The target is a recombinase family protein from an unclassified Caulobacter.

Target sequence: MARIIGYDRGLTGGDVPALTALGCEESFIDARPGTSVMLPSLEAAVERLSPGDVLAVLRLGAMGHDLRDLAPRLLALHRRGLHLVSRDDGVDTRADGGRFFEFVQMLARLQDEAAAERRKRAEPGATTRAADISDDDWDEIEPQLAAGEISVAQAAEILDVSRAAVLRRMKA

Starting minibinder: MSALRRLVRSLRRVFDANGYEAEPVDDDEPDPDDHDFAAYTARNYRDPDDGREYIVVRIYDEDGEPLLTIVFRRRRR

Predicted starting complex, target first:
Amino acid sequence: MARIIGYDRGLTGGDVPALTALGCEESFIDARPGTSVMLPSLEAAVERLSPGDVLAVLRLGAMGHDLRDLAPRLLALHRRGLHLVSRDDGVDTRADGGRFFEFVQMLARLQDEAAAERRKRAEPGATTRAADISDDDWDEIEPQLAAGEISVAQAAEILDVSRAAVLRRMKA
Amino acid sequence: MSALRRLVRSLRRVFDANGYEAEPVDDDEPDPDDHDFAAYTARNYRDPDDGREYIVVRIYDEDGEPLLTIVFRRRRR
Repeated sequence: MARIIGYDRGLTGGDVPALTALGCEESFIDARPGTSVMLPSLEAAVERLSPGDVLAVLRLGAMGHDLRDLAPRLLALHRRGLHLVSRDDGVDTRADGGRFFEFVQMLARLQDEAAAERRKRAEPGATTRAADISDDDWDEIEPQLAAGEISVAQAAEILDVSRAAVLRRMKA
Repeated sequence: MSALRRLVRSLRRVFDANGYEAEPVDDDEPDPDDHDFAAYTARNYRDPDDGREYIVVRIYDEDGEPLLTIVFRRRRR
């Protein structure tokens, strides 16, 4: 039997009756407005769900402040086989043939491409010699290196530079 | 008035407007005046004895420690 878990953020208790009307058996609320991108009650709500279950919100803006934090959260639901309902946005992924998550994936890809292009144009004018690692190339690989997903040797191979060049960039 | 008292008052008002009434508070319940809250949960139940719907609201601080529990019961028709 599919579970429906509600989520919202804000101080008003009005959200709980509205979430109950959507069929939510339990609801989680982050009650402090203006917090960082951290939404611990959203994380707790999602942890209660298994594939085929539903996260219900009244509006998508409850789950994030902009597309940069919203899109990864939406795609994480999709990767776990979870459904999303957003009442005021008219979203119900149980009934849309996968269209909502496909659209989110497309927008996330476009945003990533646009951000990469902005970094290339905004780089300092100091063009380095061929042996140096560009800021765009570094930005693309550094998160994986910092997370331990790839080694220094793997980073050097991907970037087509020496290990020493990668190590030098890490110290800069 | 503390932020926790304001939240409790808001919850009581909203649930009252939606056909619920708060259960009486135990005389031994902690006074909520001096606590900071960060989150709350609401879970729906049905009393097996009389079939009445009720909602248990649990309020938590920034560290995830429970601060207060309020029970709201749907009014009989």

Every structure and outcome here reflects a prediction model's view of the interface, not a lab measurement.

Does changing the binder's Asn18 to Asp, Arg43 to Tyr and Asn44 to Pro improve or worsen predicted binding?

Result: It worsens it greatly. In the binder's second strand, position 43 loses its salt bridge to target Glu26. Proline, which has no backbone NH, gives up Asn44's hydrogen bonds to target Thr20 and the Glu25 backbone. In the helix, Asp18 still rests against target Pro17. The lost bonds may matter, but no change is tested alone.

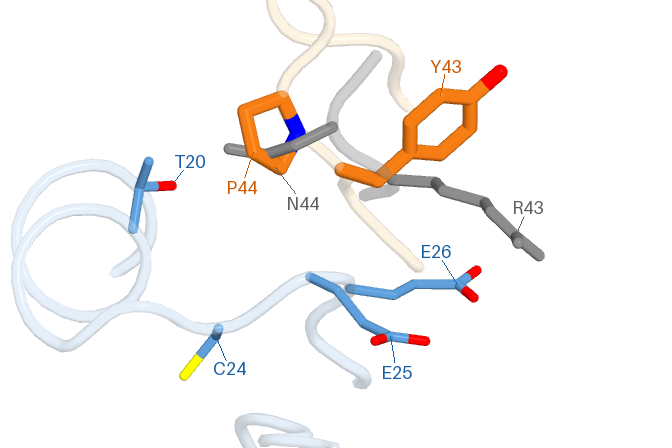
Asn44 to Pro and Arg43 to Tyr, with old side chains gray, new ones orange, and target Thr20, Cys24, Glu25 and Glu26 blue. Only one of the repeated predictions is pictured each time, with dashes for its possible hydrogen bonds; the description keeps to bonds found in a majority of the models.

Is the design with Val14 to Thr, Ala39 to Ile and Glu62 to Tyr a poorer predicted binder than the parent sequence, the best so far?

Result: Yes, far poorer. The helix's Val14 lies against target Gly13, Gly14 and Pro17, whereas the more polar threonine only grazes Gly14. Loop position 62 trades its salt bridge with target Arg32 for a hydrogen bond. New packing from Ile39 onto target Pro40 and Ser41 apparently cannot compensate.

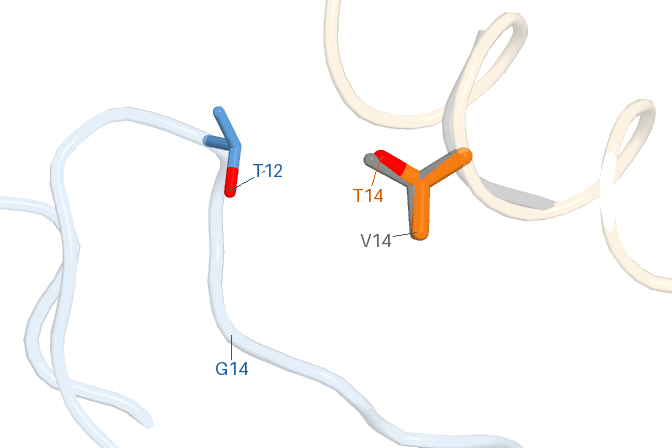
Val14 to Thr near target Thr12 and Gly14, with the old binder laid onto the new pose.

With Leu7 to Met, Tyr40 to Ser and Asn44 to His, is the design expected to bind less well?

Result: Yes, less well, and in a different pose. Ser40 keeps the backbone pairing with target Ile29 but loses the ring's packing against Ile29 and Ala31, a plausible cost. His44 touches target Pro17 and Thr20 without Asn44's hydrogen bonds, while Met7 in the helix reaches target Ala31.

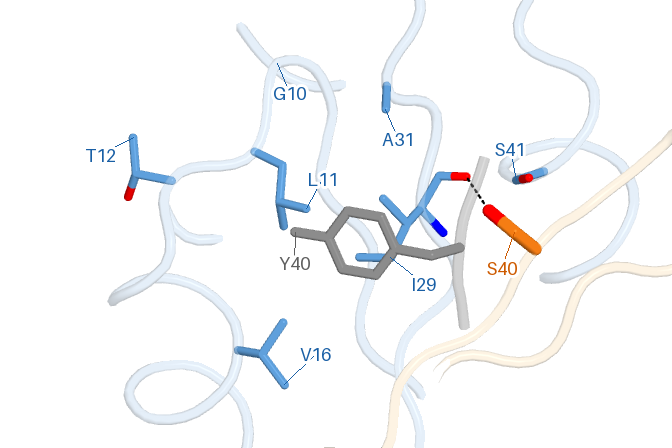
Tyr40 to Ser, with target residues including Val16, Ile29, Ala31 and Ser41.

For predicted binding, is Ala38 to Gly with Glu53 to Leu an upgrade or a downgrade?

Result: A large downgrade. Position 38 loses its backbone hydrogen bond with target Ala31, and neighboring Phe37 leaves target Leu11. Glycine's flexibility may loosen this end of the second strand. Position 53, in the third strand, only brushes target Thr20 with either side chain.

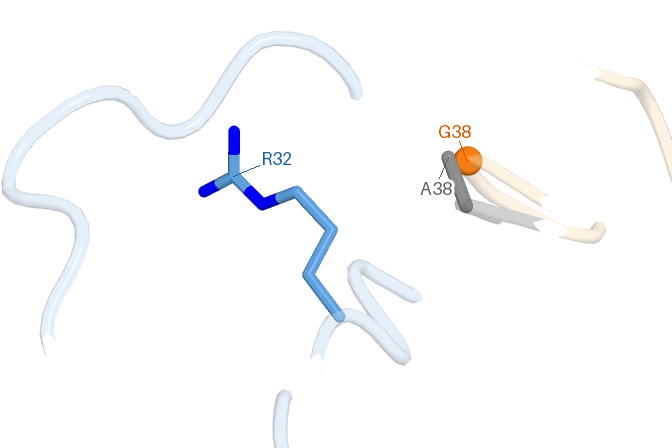
Ala38 to Gly beside target Arg32.

Do Ala42 to Tyr and Glu53 to Asp give the target a stronger predicted partner?

Result: No, a weaker one. Tyr42 keeps alanine's contact with target Val16 and backbone pairing with Ser27, and adds contacts to Ser27 and Ile29. However, binder Tyr40 leaves target Ala31, and Asn44 loses its bond to target Thr20, from which Asp53 also withdraws. The bulky ring may gain contacts at its neighbors' expense.

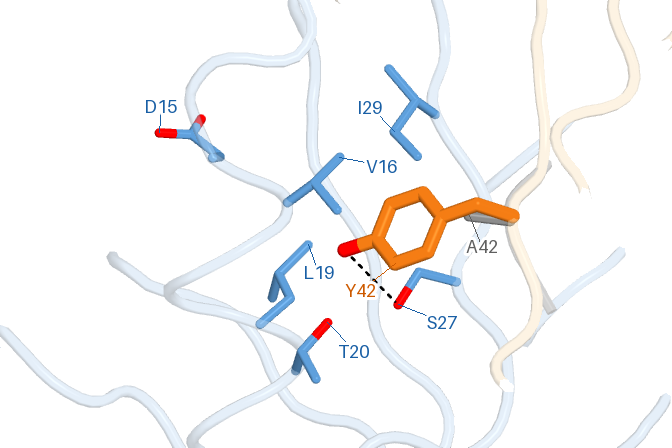
Ala42 to Tyr, with target residues including Val16, Thr20, Ser27 and Ile29.

Would Phe37 to Met, Tyr40 to Phe and Arg43 to Gln be expected to mature affinity?

Result: No, they sharply erode predicted affinity. Loop residue Met37 still touches target Ala31 but loses Leu11 and a hydrogen bond to Arg32. Neutral Gln43 cannot keep the salt bridge with target Glu26. Phe40 holds onto target Ile29 while exchanging Ala31 for Gly13 and Val16. Any of these could contribute.

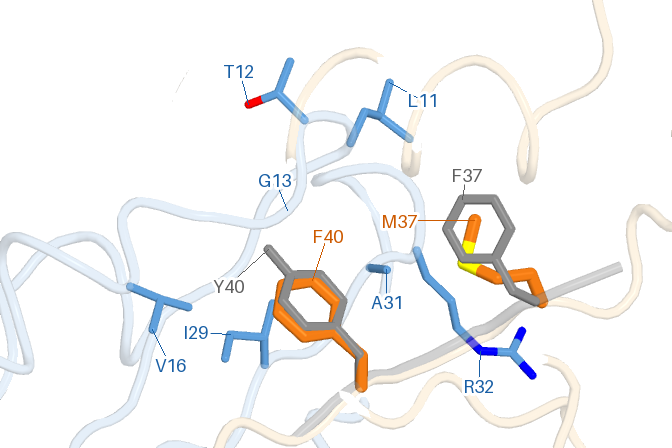
Tyr40 to Phe and Phe37 to Met, with target residues including Leu11, Val16, Ile29 and Ala31.

Does combining Tyr40 to Arg, Asn44 to Tyr and Glu53 to Tyr improve or worsen modelled binding?

Result: It worsens it severely. The model cannot place this binder reliably, so there are no new contacts to interpret. In the parent sequence, Tyr40 covers target Ile29 and Ala31, a nonpolar patch that probably suits a charged arginine poorly.

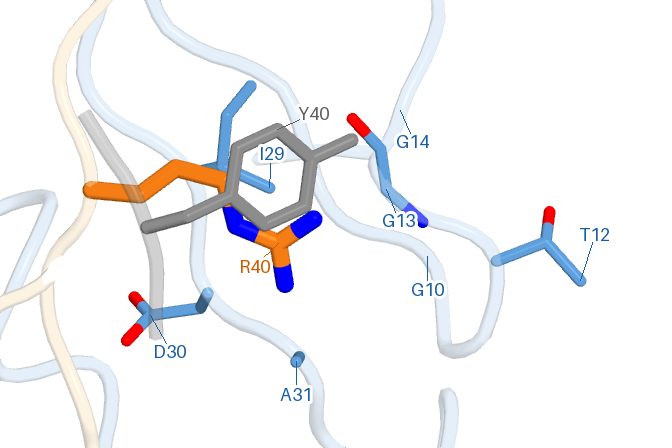
Tyr40 to Arg, with target residues including Ile29, Asp30 and Ala31.

Do Leu11 to Phe and Phe15 to Val make a poorer predicted binder?

Result: Yes, a much poorer one. The pair effectively moves an aromatic ring one turn along the binder's helix. Phe11 meets target Gly13 and Val16, where leucine only skimmed Gly13. Val15 gives up Phe15's contact with target Val16 and scarcely reaches Pro17. A ring at 11 seems no substitute for one at 15.

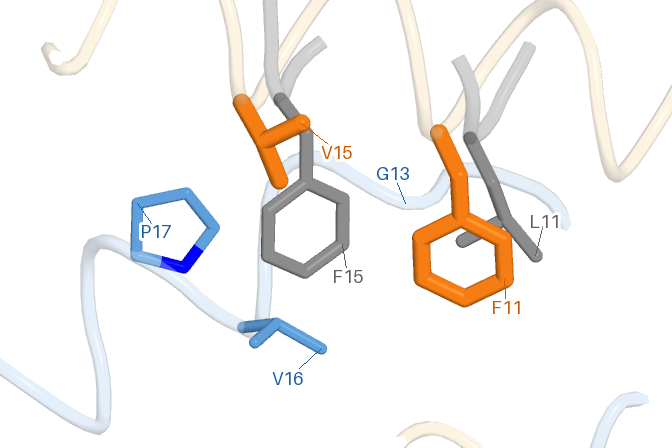
Leu11 to Phe and Phe15 to Val near target Gly13, Val16 and Pro17.

Is the design with Phe37 to Gln and Asn44 to Pro predicted to bind less well than the parent sequence?

Result: No, it is predicted to bind better, and both changes carry forward. Gln37 trades phenylalanine's contacts for a hydrogen bond to the backbone of target Ala31. Binder Ala38 gains a backbone bond with target Arg32, and Tyr40 reaches target Val16. Pro44 sits against target Thr20 and Glu25 without Asn44's hydrogen bonds, so those appear dispensable. The same proline appeared in the first design, suggesting that its accompanying changes make the difference.

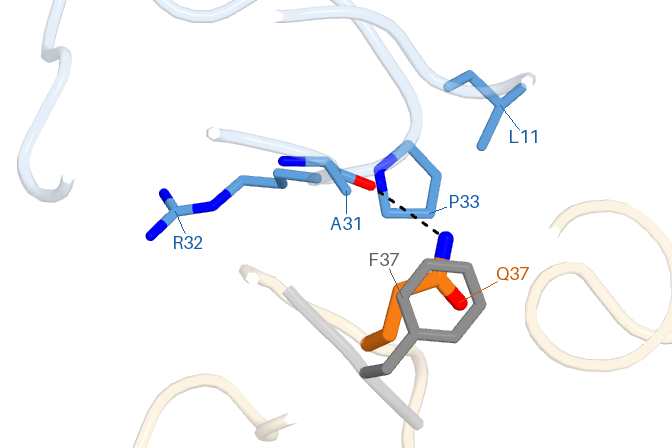
Phe37 to Gln beside target Leu11, Ala31, Arg32 and Pro33.

On this new parent sequence, is Ala42 to Glu with Pro44 to Lys a predicted upgrade or downgrade?

Result: A steep downgrade. No dependable pose emerges, so any explanation is tentative. Both changes put long, charged side chains where compact ones fit: Ala42 against target Val16, and Pro44 against target Thr20 and Glu25.

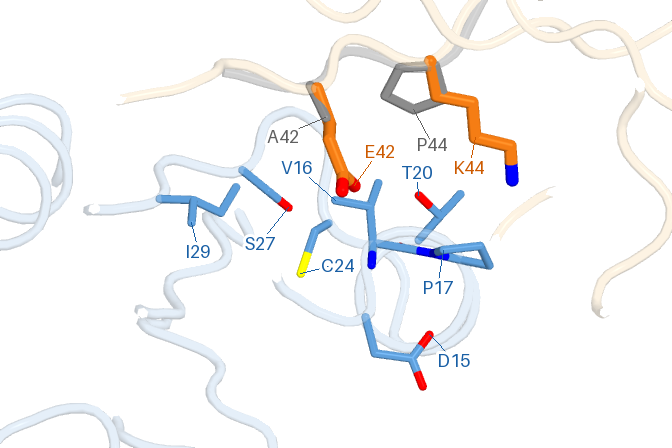
Ala42 to Glu and Pro44 to Lys, laid onto the earlier design's pose, near target residues including Val16, Thr20 and Ser27.

Do Ser10 to Asn, Val14 to Ala and Val56 to Glu give the target a stronger partner in the model?

Result: Yes, a stronger one, and all three join the parent sequence. Position 10 still touches target Thr12, but its hydrogen bond moves from that residue's backbone to that of target Leu11, which binder Leu7 now packs against. Ala14 gives up target Pro17, Glu56 makes no lasting target contact, and Arg43 loses its salt bridge to target Glu26. The helix may sit better on the target's glycine-rich loop, though no single change can take the credit.

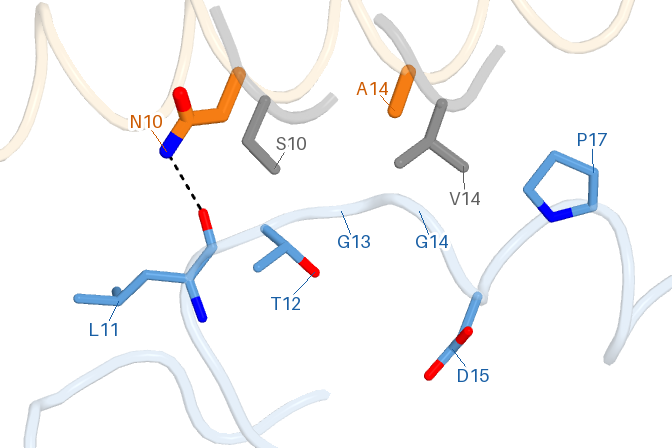
Val14 to Ala and Ser10 to Asn, with target residues including Leu11, Thr12, Gly13 and Pro17.

Would Ala14 to Ile and Phe15 to Leu count as affinity-maturing in the model?

Result: No, predicted affinity falls a long way. Ile14 reaches target Pro17, but Leu15 loses the ring's contact with target Val16. Binder Leu7 and Asn10 both let go of target Leu11, suggesting that the redistributed bulk unsettles the helix.

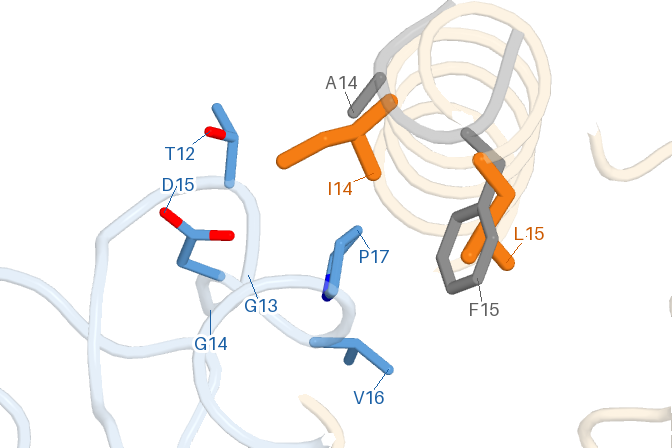
Ala14 to Ile and Phe15 to Leu along target Thr12 through Pro17.

Do Asn10 to Asp, Leu11 to Ala and Asn18 to Asp improve or worsen computed binding?

Result: They worsen it greatly, and the pose shifts. Aspartate lacks asparagine's side-chain hydrogen bond donor, consistent with position 10 losing its bond to the backbone of target Leu11. Ala11 makes little contact, while Asp18 gains a bond to target Gly14. Binder Gln37 and Ala38 also lose their bonds to target Ala31 and Arg32, respectively.

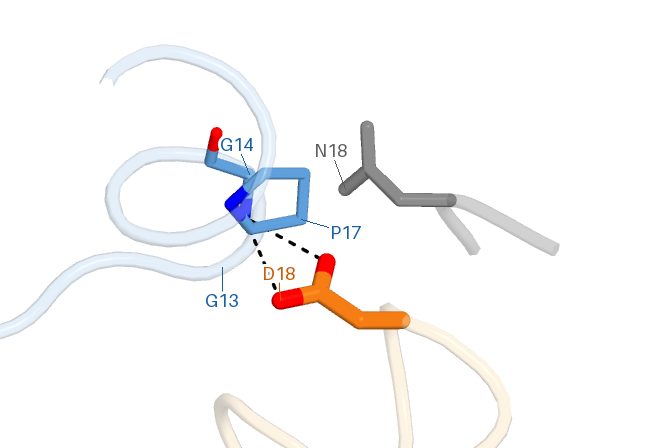
Asn18 to Asp beside target Gly13, Gly14 and Pro17.

Is the design with Leu7 to Met, Tyr40 to Val and Thr41 to His a poorer predicted binder?

Result: Yes, poorer. Val40 keeps target Ile29 but seems too short to reach Val16 and Ala31 as well. Met7 preserves the contact with target Leu11 and His41 adds a hydrogen bond to target Glu26, but binder Asn10 and Gln37 lose their hydrogen bonds.

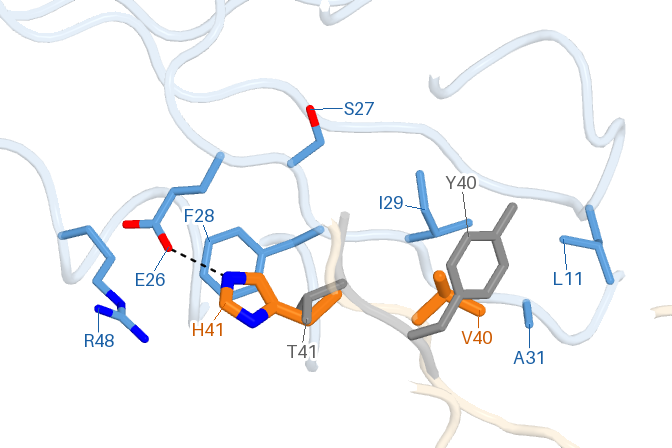
Tyr40 to Val and Thr41 to His, with target residues including Glu26, Phe28, Ile29 and Ala31.

With Asn18 to Tyr and Pro44 to Tyr, is the design expected to bind less well?

Result: Yes, far less well. The model finds no convincing placement, leaving no contacts to explain the drop. Two large rings may crowd the region where Asn18 meets target Pro17 and Pro44 meets target Thr20 and Glu25.

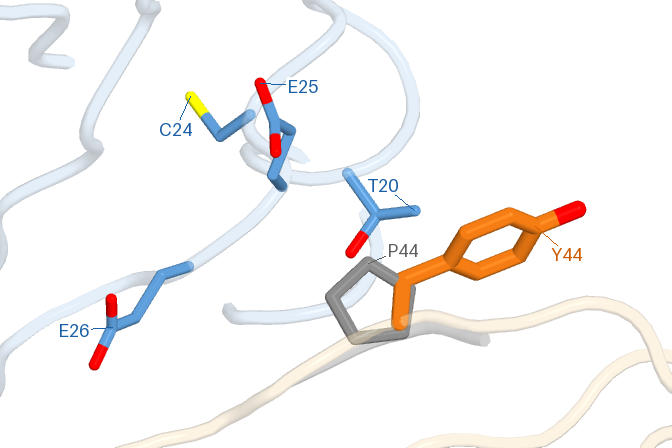
Pro44 to Tyr with target Thr20, Cys24, Glu25 and Glu26.

Is Tyr40 to Trp with Pro44 to Val an upgrade or a downgrade for predicted binding?

Result: A major downgrade. Val44 restores the backbone bond with target Glu25, and Trp40 exchanges target Val16 for Leu11. Binder Leu7 and Asn10 lose their hold on that same leucine, perhaps displaced by the larger ring, and Gln37 loses its bond to target Ala31.

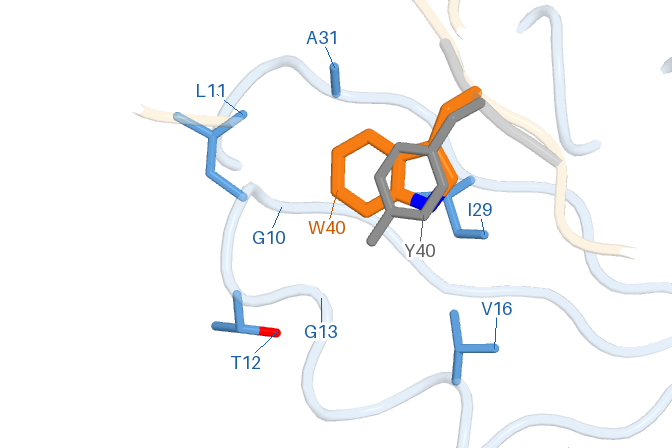
Tyr40 to Trp, with target residues including Leu11, Val16, Ile29 and Ala31.

The best design overall carries Ser10 to Asn, Val14 to Ala, Phe37 to Gln, Asn44 to Pro and Val56 to Glu. It is predicted to bind far better than the start, with a confidently modelled interface.

Final sequence: MSALRRLVRNLRRAFDANGYEAEPVDDDEPDPDDHDQAAYTARPYRDPDDGREYIEVRIYDEDGEPLLTIVFRRRRR

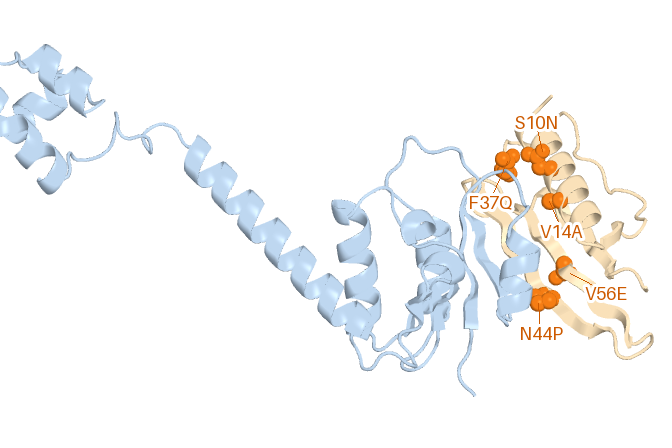
The final complex, with the target pale blue, the binder pale orange and side chains that differ from the start as orange spheres.

The predictions favor a binder strand that pairs with the target's backbone: Ala38 with target Ala31 and Arg32, Tyr40 with target Ile29, and Ala42 with target Ser27. They favor alanine at 38 and 42, and tyrosine at 40 to span target Val16, Ile29 and Ala31. Flanking these, polar Gln37 bonds to target Ala31 and compact Pro44 fits against target Thr20 and Glu25, while acidic Glu62 pairs with target Arg32.

On the binder's helix, the favored combination is nonpolar Leu7 and a hydrogen bond donor at 10 for target Leu11, a small residue at 14, and aromatic Phe15 over target Val16 and Pro17.

Because changes always come in groups, these preferences are inferences. Still, the predictions argue against glycine at 38, bulk or charge at 42, large side chains at 44, and replacing Phe15, Asn18 or Tyr40. They also favor judging the whole interface, since a new contact often comes with losses elsewhere.